The starting design is a nanobody that sits against strands and loops of Imm1, an immunity protein from Pseudonocardiaceae, mainly through CDR2 and CDR3.

Target: MVALEAWFDRNAEGPTIVHTPAELDAVLDTVVEWNMPTTVQLLTADNPGHVLLDVGLDARTGRGVLYYFGPDKPDGWISKGPYAAEPPPIYYFTGSDTEFPADAEIPLADARRAAHEFMHNGGGWPNGIEGQPRWD

Starting nanobody: EVQLVESGGGLVQAGGSLRLFCAASGFTVPDYNMAWLRQAPGKRREWVALISIAGAGLYAKSVKDRFTISRDNAKNTVSLQMNSLKPEDTAIYFCAKLKGLWQIPKDSWGQGTQVTVSS

Co-folded model of the target and the binder:
Amino acid sequence: MVALEAWFDRNAEGPTIVHTPAELDAVLDTVVEWNMPTTVQLLTADNPGHVLLDVGLDARTGRGVLYYFGPDKPDGWISKGPYAAEPPPIYYFTGSDTEFPADAEIPLADARRAAHEFMHNGGGWPNGIEGQPRWD
Amino acid sequence: EVQLVESGGGLVQAGGSLRLFCAASGFTVPDYNMAWLRQAPGKRREWVALISIAGAGLYAKSVKDRFTISRDNAKNTVSLQMNSLKPEDTAIYFCAKLKGLWQIPKDSWGQGTQVTVSS
């Protein structure tokens, strides 16, 4: 398990540092309460700028998305789930929108679990979540 | 009108340093993820570095620990400090305004600046 930097609040002076699963849940709960499709960007605190996991959370639909960059996925890796959104889903990171592939959404609970897996496995792709290459 | 103008390229010997600049107009740099890309002759354009809206810098494995992306909000510029340059870094370097996390819309980058690293 590693400490994380959590970037999600445009008005904050820096990241929220997350040392425990409870602190991670506090960040995720905060973003979920904004009640719009929003991304939390997670970086490993001991090696920032090498890996990231973007965790998209949308309480309105009960869904989320993942975007990952790391040594094994140098062009980016996106969640692949059981849904087929039309139009393709949009998630915001500090106000700037990202369109994800139509099949990128996973259950919200799985997106939250993936954030915890990233913390536990030290910055790897979350176990048990199917992924796909990033669209160009 | 969105414009991005890269500068600071040139010829440098291996092991040397350069600092690239990207002057942006028509938008506010800290409101967007910004990136540097590069393209060597006959190669695909590749991702080099990204600075997120939150200020986090991300780097391709080949340049990590040698390159640093930064921004100057007062001057509305993005910079790329390039240290320990290698001949493999020879390319045209482009600054890009990203949509969301990674998308580069058509016309969202400049004309580029040439970096040539001699052995």

All structures and binding effects here are computed, not measured. Numbering runs sequentially along each chain, without an antibody scheme.

In CDR2, Ala54 and Ala56 rest on target Trp7, and Leu58 on target Gly49 and Leu52. The CDR3 backbone hydrogen-bonds along target Ser96 to Thr98, while its Leu101 and Trp102 lie against a largely aromatic surface.

Relative to this first template, would D31Q with L101W be expected to raise or lower binding?

Prediction: Lower it sharply. In the template, binder Asp31 forms a salt bridge with target Arg10, and binder Leu101 meets target Asp54, Phe93 and Thr98. The mutant cannot be placed reliably, so lost charge and crowding are only possible causes.

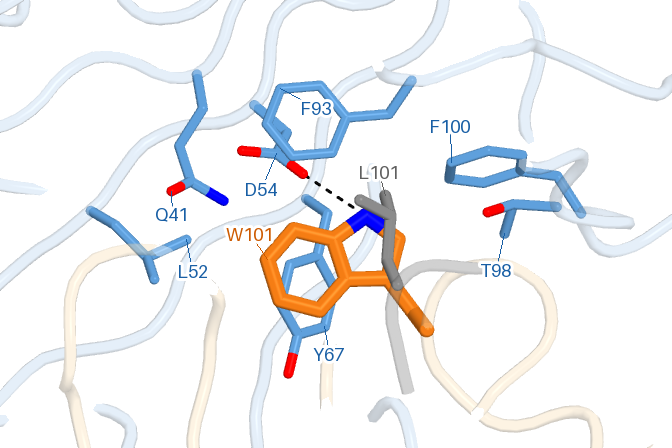
L101W, with the old side chain gray, the new one orange, and target residues including Asp54, Phe93 and Thr98 blue. In every panel, a dashed line is a polar contact in that particular model; the discussion ignores those that don't recur across predictions.

Is the S52F mutant predicted to be the better binder here?

Prediction: No, far worse. Binder Ser52 hydrogen-bonds to target Gln41, which a phenyl ring cannot do. No dependable complex emerges to show whether that explains the result in this template.

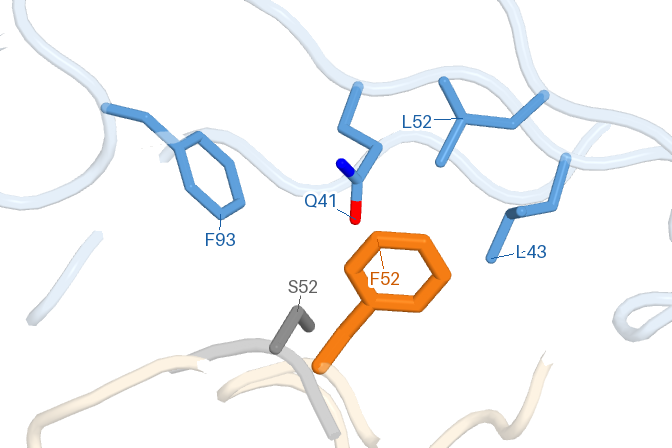
S52F beside target Gln41, Leu43, Leu52 and Phe93.

Does Y59F with G100M retain, exceed or fall short of the template's predicted binding?

Prediction: It falls far short. Both original residues bond through their backbones, binder Tyr59 to target Gly49 and binder Gly100 to target Ser96 and Asp97. A side chain at 100 might disturb that close approach, but the mutant's placement is uncertain and neither mutation is tested alone.

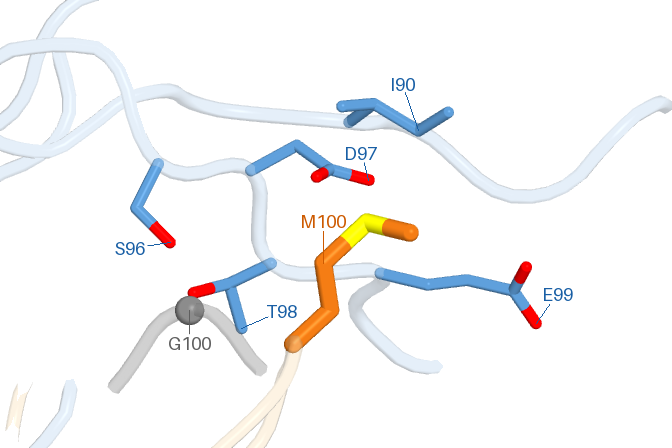
G100M overlaid on the template's pose, near target Ser96, Asp97 and Thr98.

Would A54L with Y59L be expected to raise or lower binding?

Prediction: Raise it greatly, and this mutant becomes the template. Where alanine touched only target Trp7, binder Leu54 also reaches target Phe8, Asp9, Arg10, Phe93 and Thr94. Binder Leu59 keeps the backbone bond to target Gly49. Fuller packing at 54 plausibly outweighs the loss of binder Asp31's salt bridge, though either mutation may contribute.

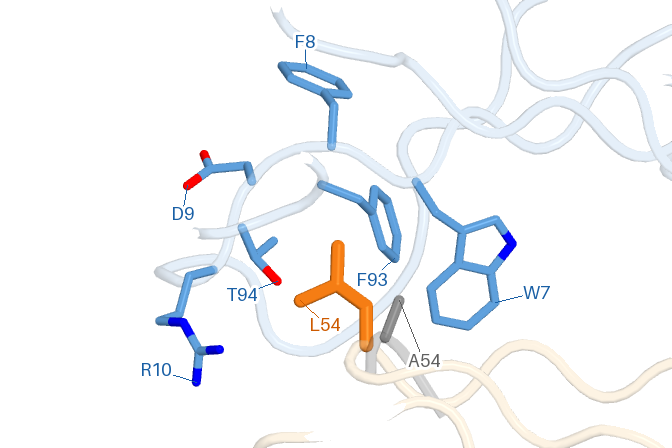
A54L among target Trp7, Arg10, Phe93 and Thr94.

Is G57K predicted to make a better binder?

Prediction: Yes, and it is carried forward. Like glycine, lysine at this CDR2 position only grazes target Leu43 and Gly49. Framework Lys64 gains a hydrogen bond to the backbone of target Pro48, so the benefit may be indirect.

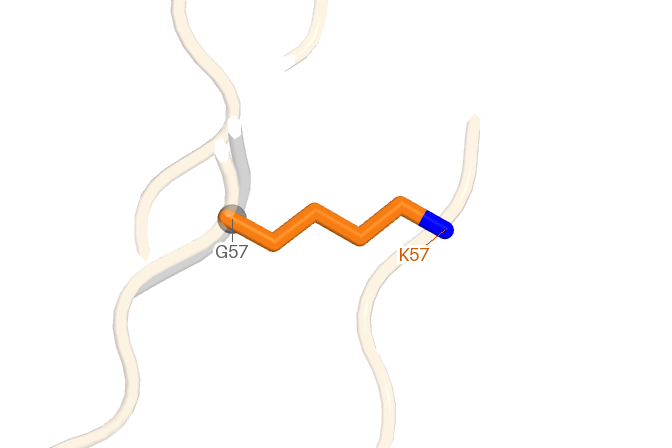
G57K, with no target residue near enough to draw.

Does L101F with W102Y retain, exceed or fall short of the template's modelled binding?

Prediction: It falls far short. Binder residue 101 trades target Phe93 and Phe100 for Gln41 and Leu52. Binder Tyr102 bonds to the backbone of target Glu99 but also loses target Phe100, and binder Gly100 releases target Ser96. The new contacts apparently cannot replace the original aromatic packing.

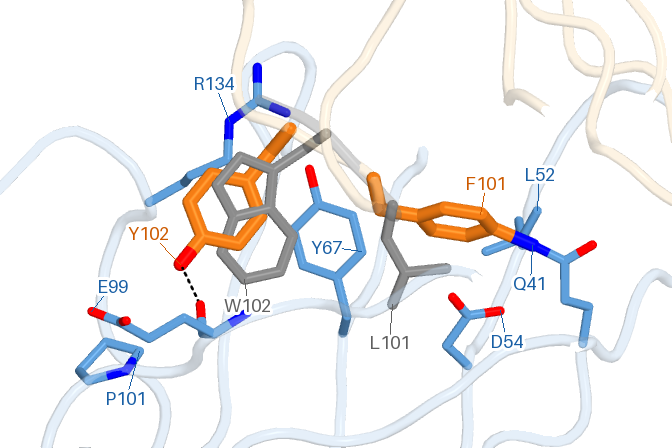
L101F and W102Y near target Gln41, Tyr67, Glu99 and Arg134.

Relative to the template, would S52F with K99H be expected to raise or lower binding?

Prediction: Raise it, most likely, and both mutations are kept. Binder Phe52 gives up serine's hydrogen bond to lie against target Gln41 and Leu52. Binder His99 replaces lysine's salt bridge to target Asp97 with a hydrogen bond. Since S52F alone fares badly in the starting design, its effect seems to depend on the surrounding sequence, or His99 may supply the gain.

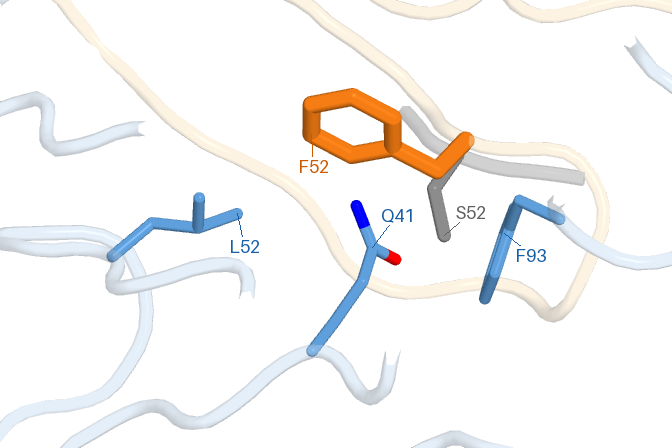
S52F beside target Gln41, Leu52 and Phe93.

Is the mutant with L54W and H99Y predicted to bind better?

Prediction: No, far worse, with no trustworthy pose. Tryptophan may be too large for leucine's place by target Trp7 and Phe93, and tyrosine may not reproduce histidine's bond to target Asp97.

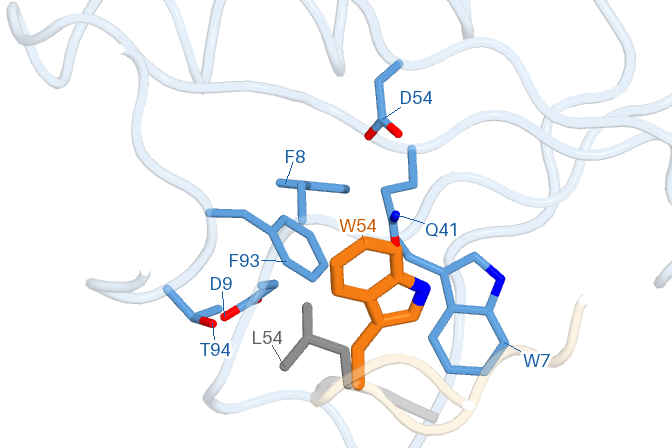
L54W overlaid on the template's pose, near target Trp7, Phe93 and Thr94.

Does N33S with L101I retain, exceed or fall short of the template's predicted binding?

Prediction: It falls short. CDR1 residue 33 loses its faint contact with target Phe93 and Ser96. Binder Ile101 keeps leucine's partners, but neighbouring Gly100 loses its backbone bond to target Asp97. Isoleucine branches close to the backbone and may distort that pairing.

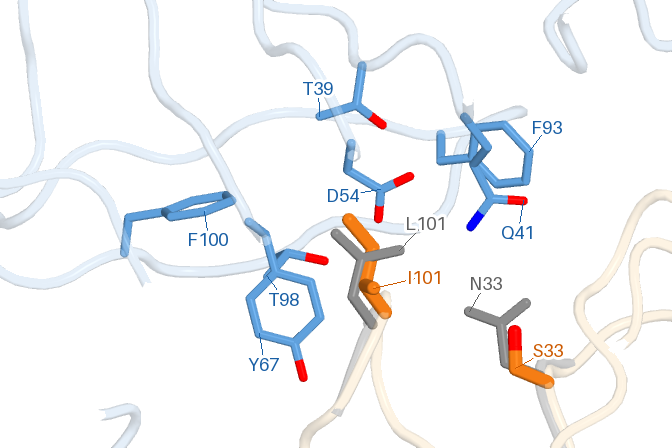
L101I and N33S with target Asp54, Tyr67, Phe93 and Thr98.

Would W102V be expected to raise or lower binding?

Prediction: Lower it greatly. Binder Trp102 spans target Tyr67, Ile78, Thr98, Phe100 and Arg134, and hydrogen-bonds to the backbone of target Trp135. Valine reaches only target Tyr67, Phe69 and Arg134, suggesting that hydrophobicity is insufficient without the indole's breadth and hydrogen-bond donor.

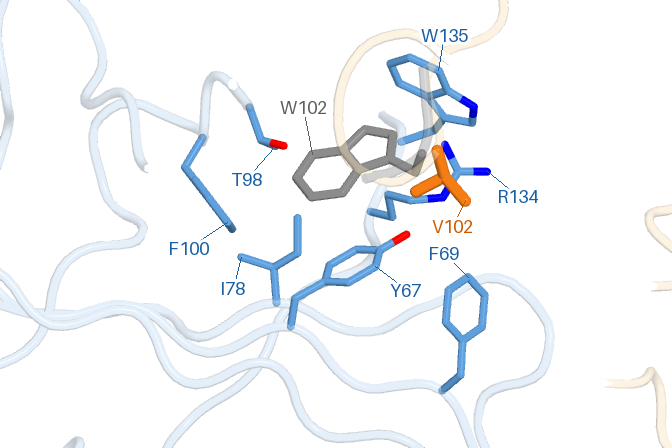
W102V among target Tyr67, Phe69, Phe100 and Arg134.

Is the G55E mutant predicted to be the better binder?

Prediction: No, worse. Either residue merely brushes target Trp7, so the contacts offer no explanation. The CDR2 loop may need glycine's flexibility.

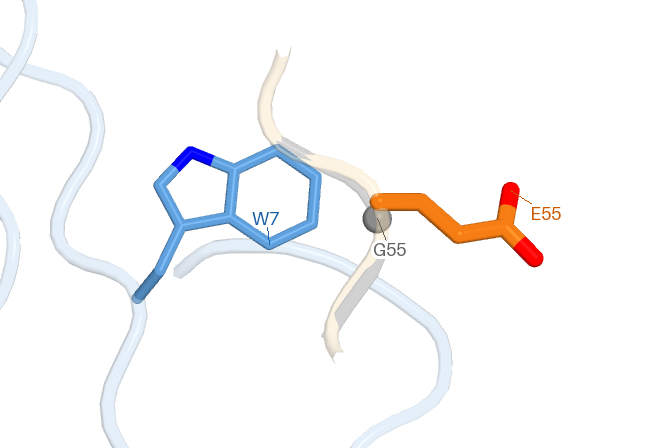
G55E near target Trp7.

Does K57R with W102R retain, exceed or fall short of the template's computed binding?

Prediction: It falls short. Binder residue 57 stays peripheral, while Arg102 abandons tryptophan's contacts and only skims target Trp135. Framework Lys61 gains target Pro71, but framework Trp47 loses target Phe69. A positive charge probably suits the patch beside target Arg134 poorly.

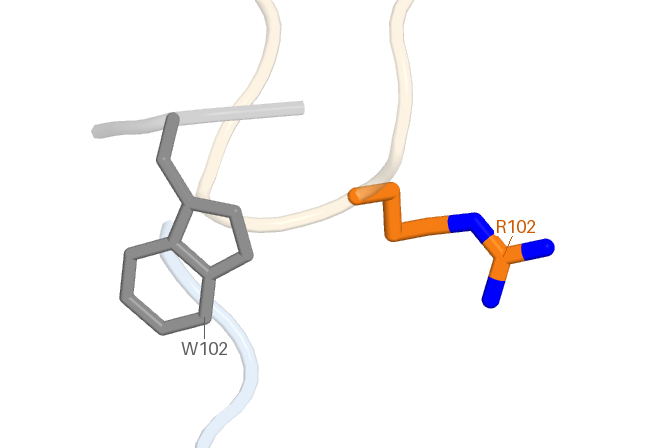
W102R with the template overlaid on the mutant's pose and no target residue near enough to draw.

Would I53W be expected to raise or lower binding?

Prediction: Lower it sharply. Binder Ile53 lightly touches target Phe93, Thr94 and Ser96, whereas tryptophan presses against target Arg10 and Thr94. The added contact does not explain the decline, though the bulk might strain CDR2.

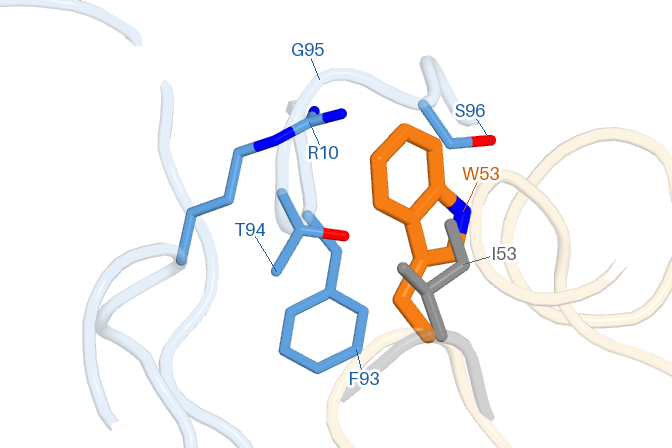
I53W near target Arg10, Phe93 and Thr94.

Is G55W with A56V predicted to make a better binder?

Prediction: No, far worse. Binder Val56 adds target Leu43 to alanine's contact with target Trp7, but binder Trp55 finds no steady partner. Other contacts slip, including framework Trp47 on target Phe69. Losing the glycine may again be costly.

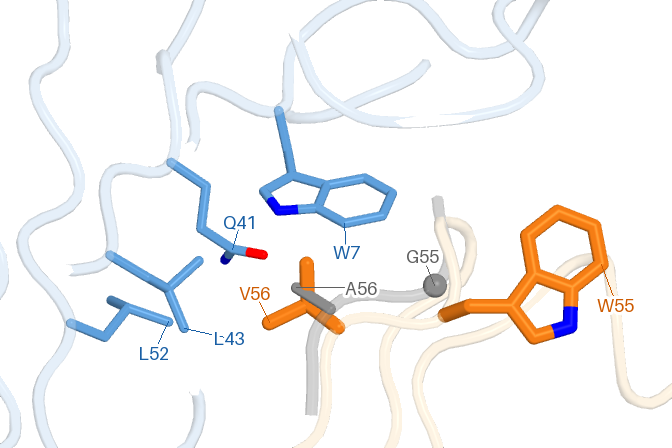
G55W and A56V near target Trp7 and Leu43.

Does L54V with W102F retain, exceed or fall short of the template's predicted binding?

Prediction: It falls far short, and no reliable pose emerges. Both mutations shrink well-packed side chains, and phenylalanine cannot donate tryptophan's hydrogen bond to target Trp135. Either loss could matter.

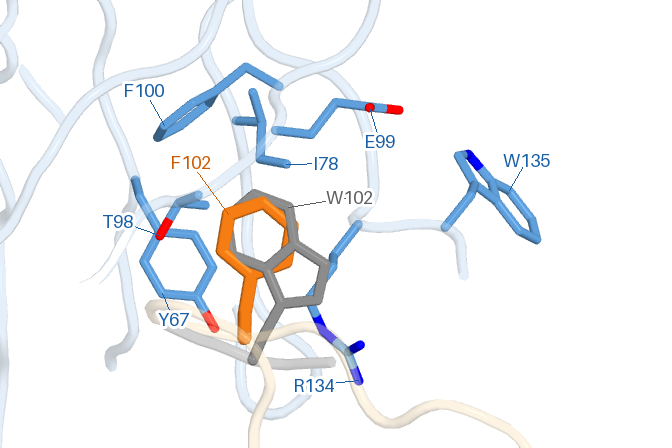
W102F among target Tyr67, Phe100, Arg134 and Trp135.

Would L54V with L58W be expected to raise or lower binding?

Prediction: Lower it greatly. Binder Val54 keeps only target Trp7 and Thr94 from leucine's broad patch. Binder Trp58 gains a bond to the backbone of target His50 but sheds leucine's packing on target Gly49 and Val51. Leucine's shape may fit better at either site or both.

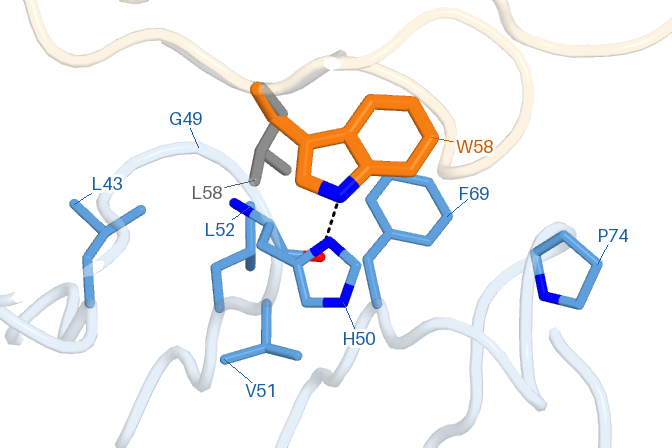
L58W beside target His50, Val51, Leu52 and Phe69.

Is the mutant with L54W and W102Q predicted to bind better?

Prediction: No, far worse, and its placement is unresolved. Tryptophan may crowd leucine's site by target Trp7, while glutamine lacks the broad ring that covered target Tyr67 and Phe100.

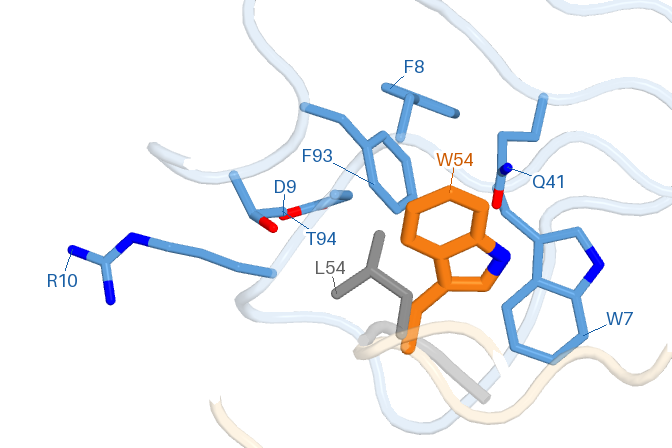
L54W overlaid on the template's pose, near target Trp7, Arg10 and Phe93.

The best design overall carries S52F, A54L, G57K, Y59L and K99H. It has a confidently modelled interface and is predicted to bind far better than the start.

Final nanobody: EVQLVESGGGLVQAGGSLRLFCAASGFTVPDYNMAWLRQAPGKRREWVALIFILGAKLLAKSVKDRFTISRDNAKNTVSLQMNSLKPEDTAIYFCAKLHGLWQIPKDSWGQGTQVTVSS

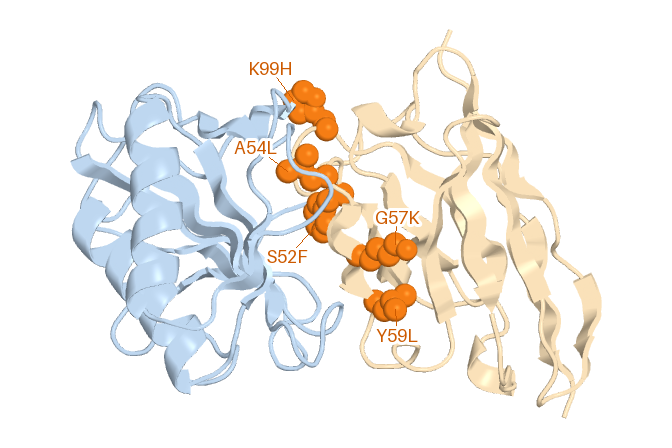
The final complex, with the target pale blue, the binder pale orange and side chains that differ from the start as orange spheres.

Against Imm1, the predictions favor closely fitted hydrophobic side chains supported by backbone hydrogen bonds. In CDR2, that means leucine at 54 against target Trp7 and Phe93, and leucine at 58 against target Gly49 to Leu52. In CDR3, it means Gly100 and Leu101 following target Ser96 to Thr98, with tryptophan at 102 covering the patch around target Tyr67 and Phe100. Binder Phe52 is favored together with His99, which bonds to target Asp97. Binder Trp47, Leu59 and Lys64 extend the interface, and Lys57 seems to help indirectly.

The predictions disfavor replacing binder Trp102 or Gly55 and putting tryptophan at 53. Paired mutations also argue against valine or tryptophan at 54 and against changing binder Leu58, Gly100 or Leu101. Extra bulk appears useful only where the target has room for it and the binder's loops can keep their shape.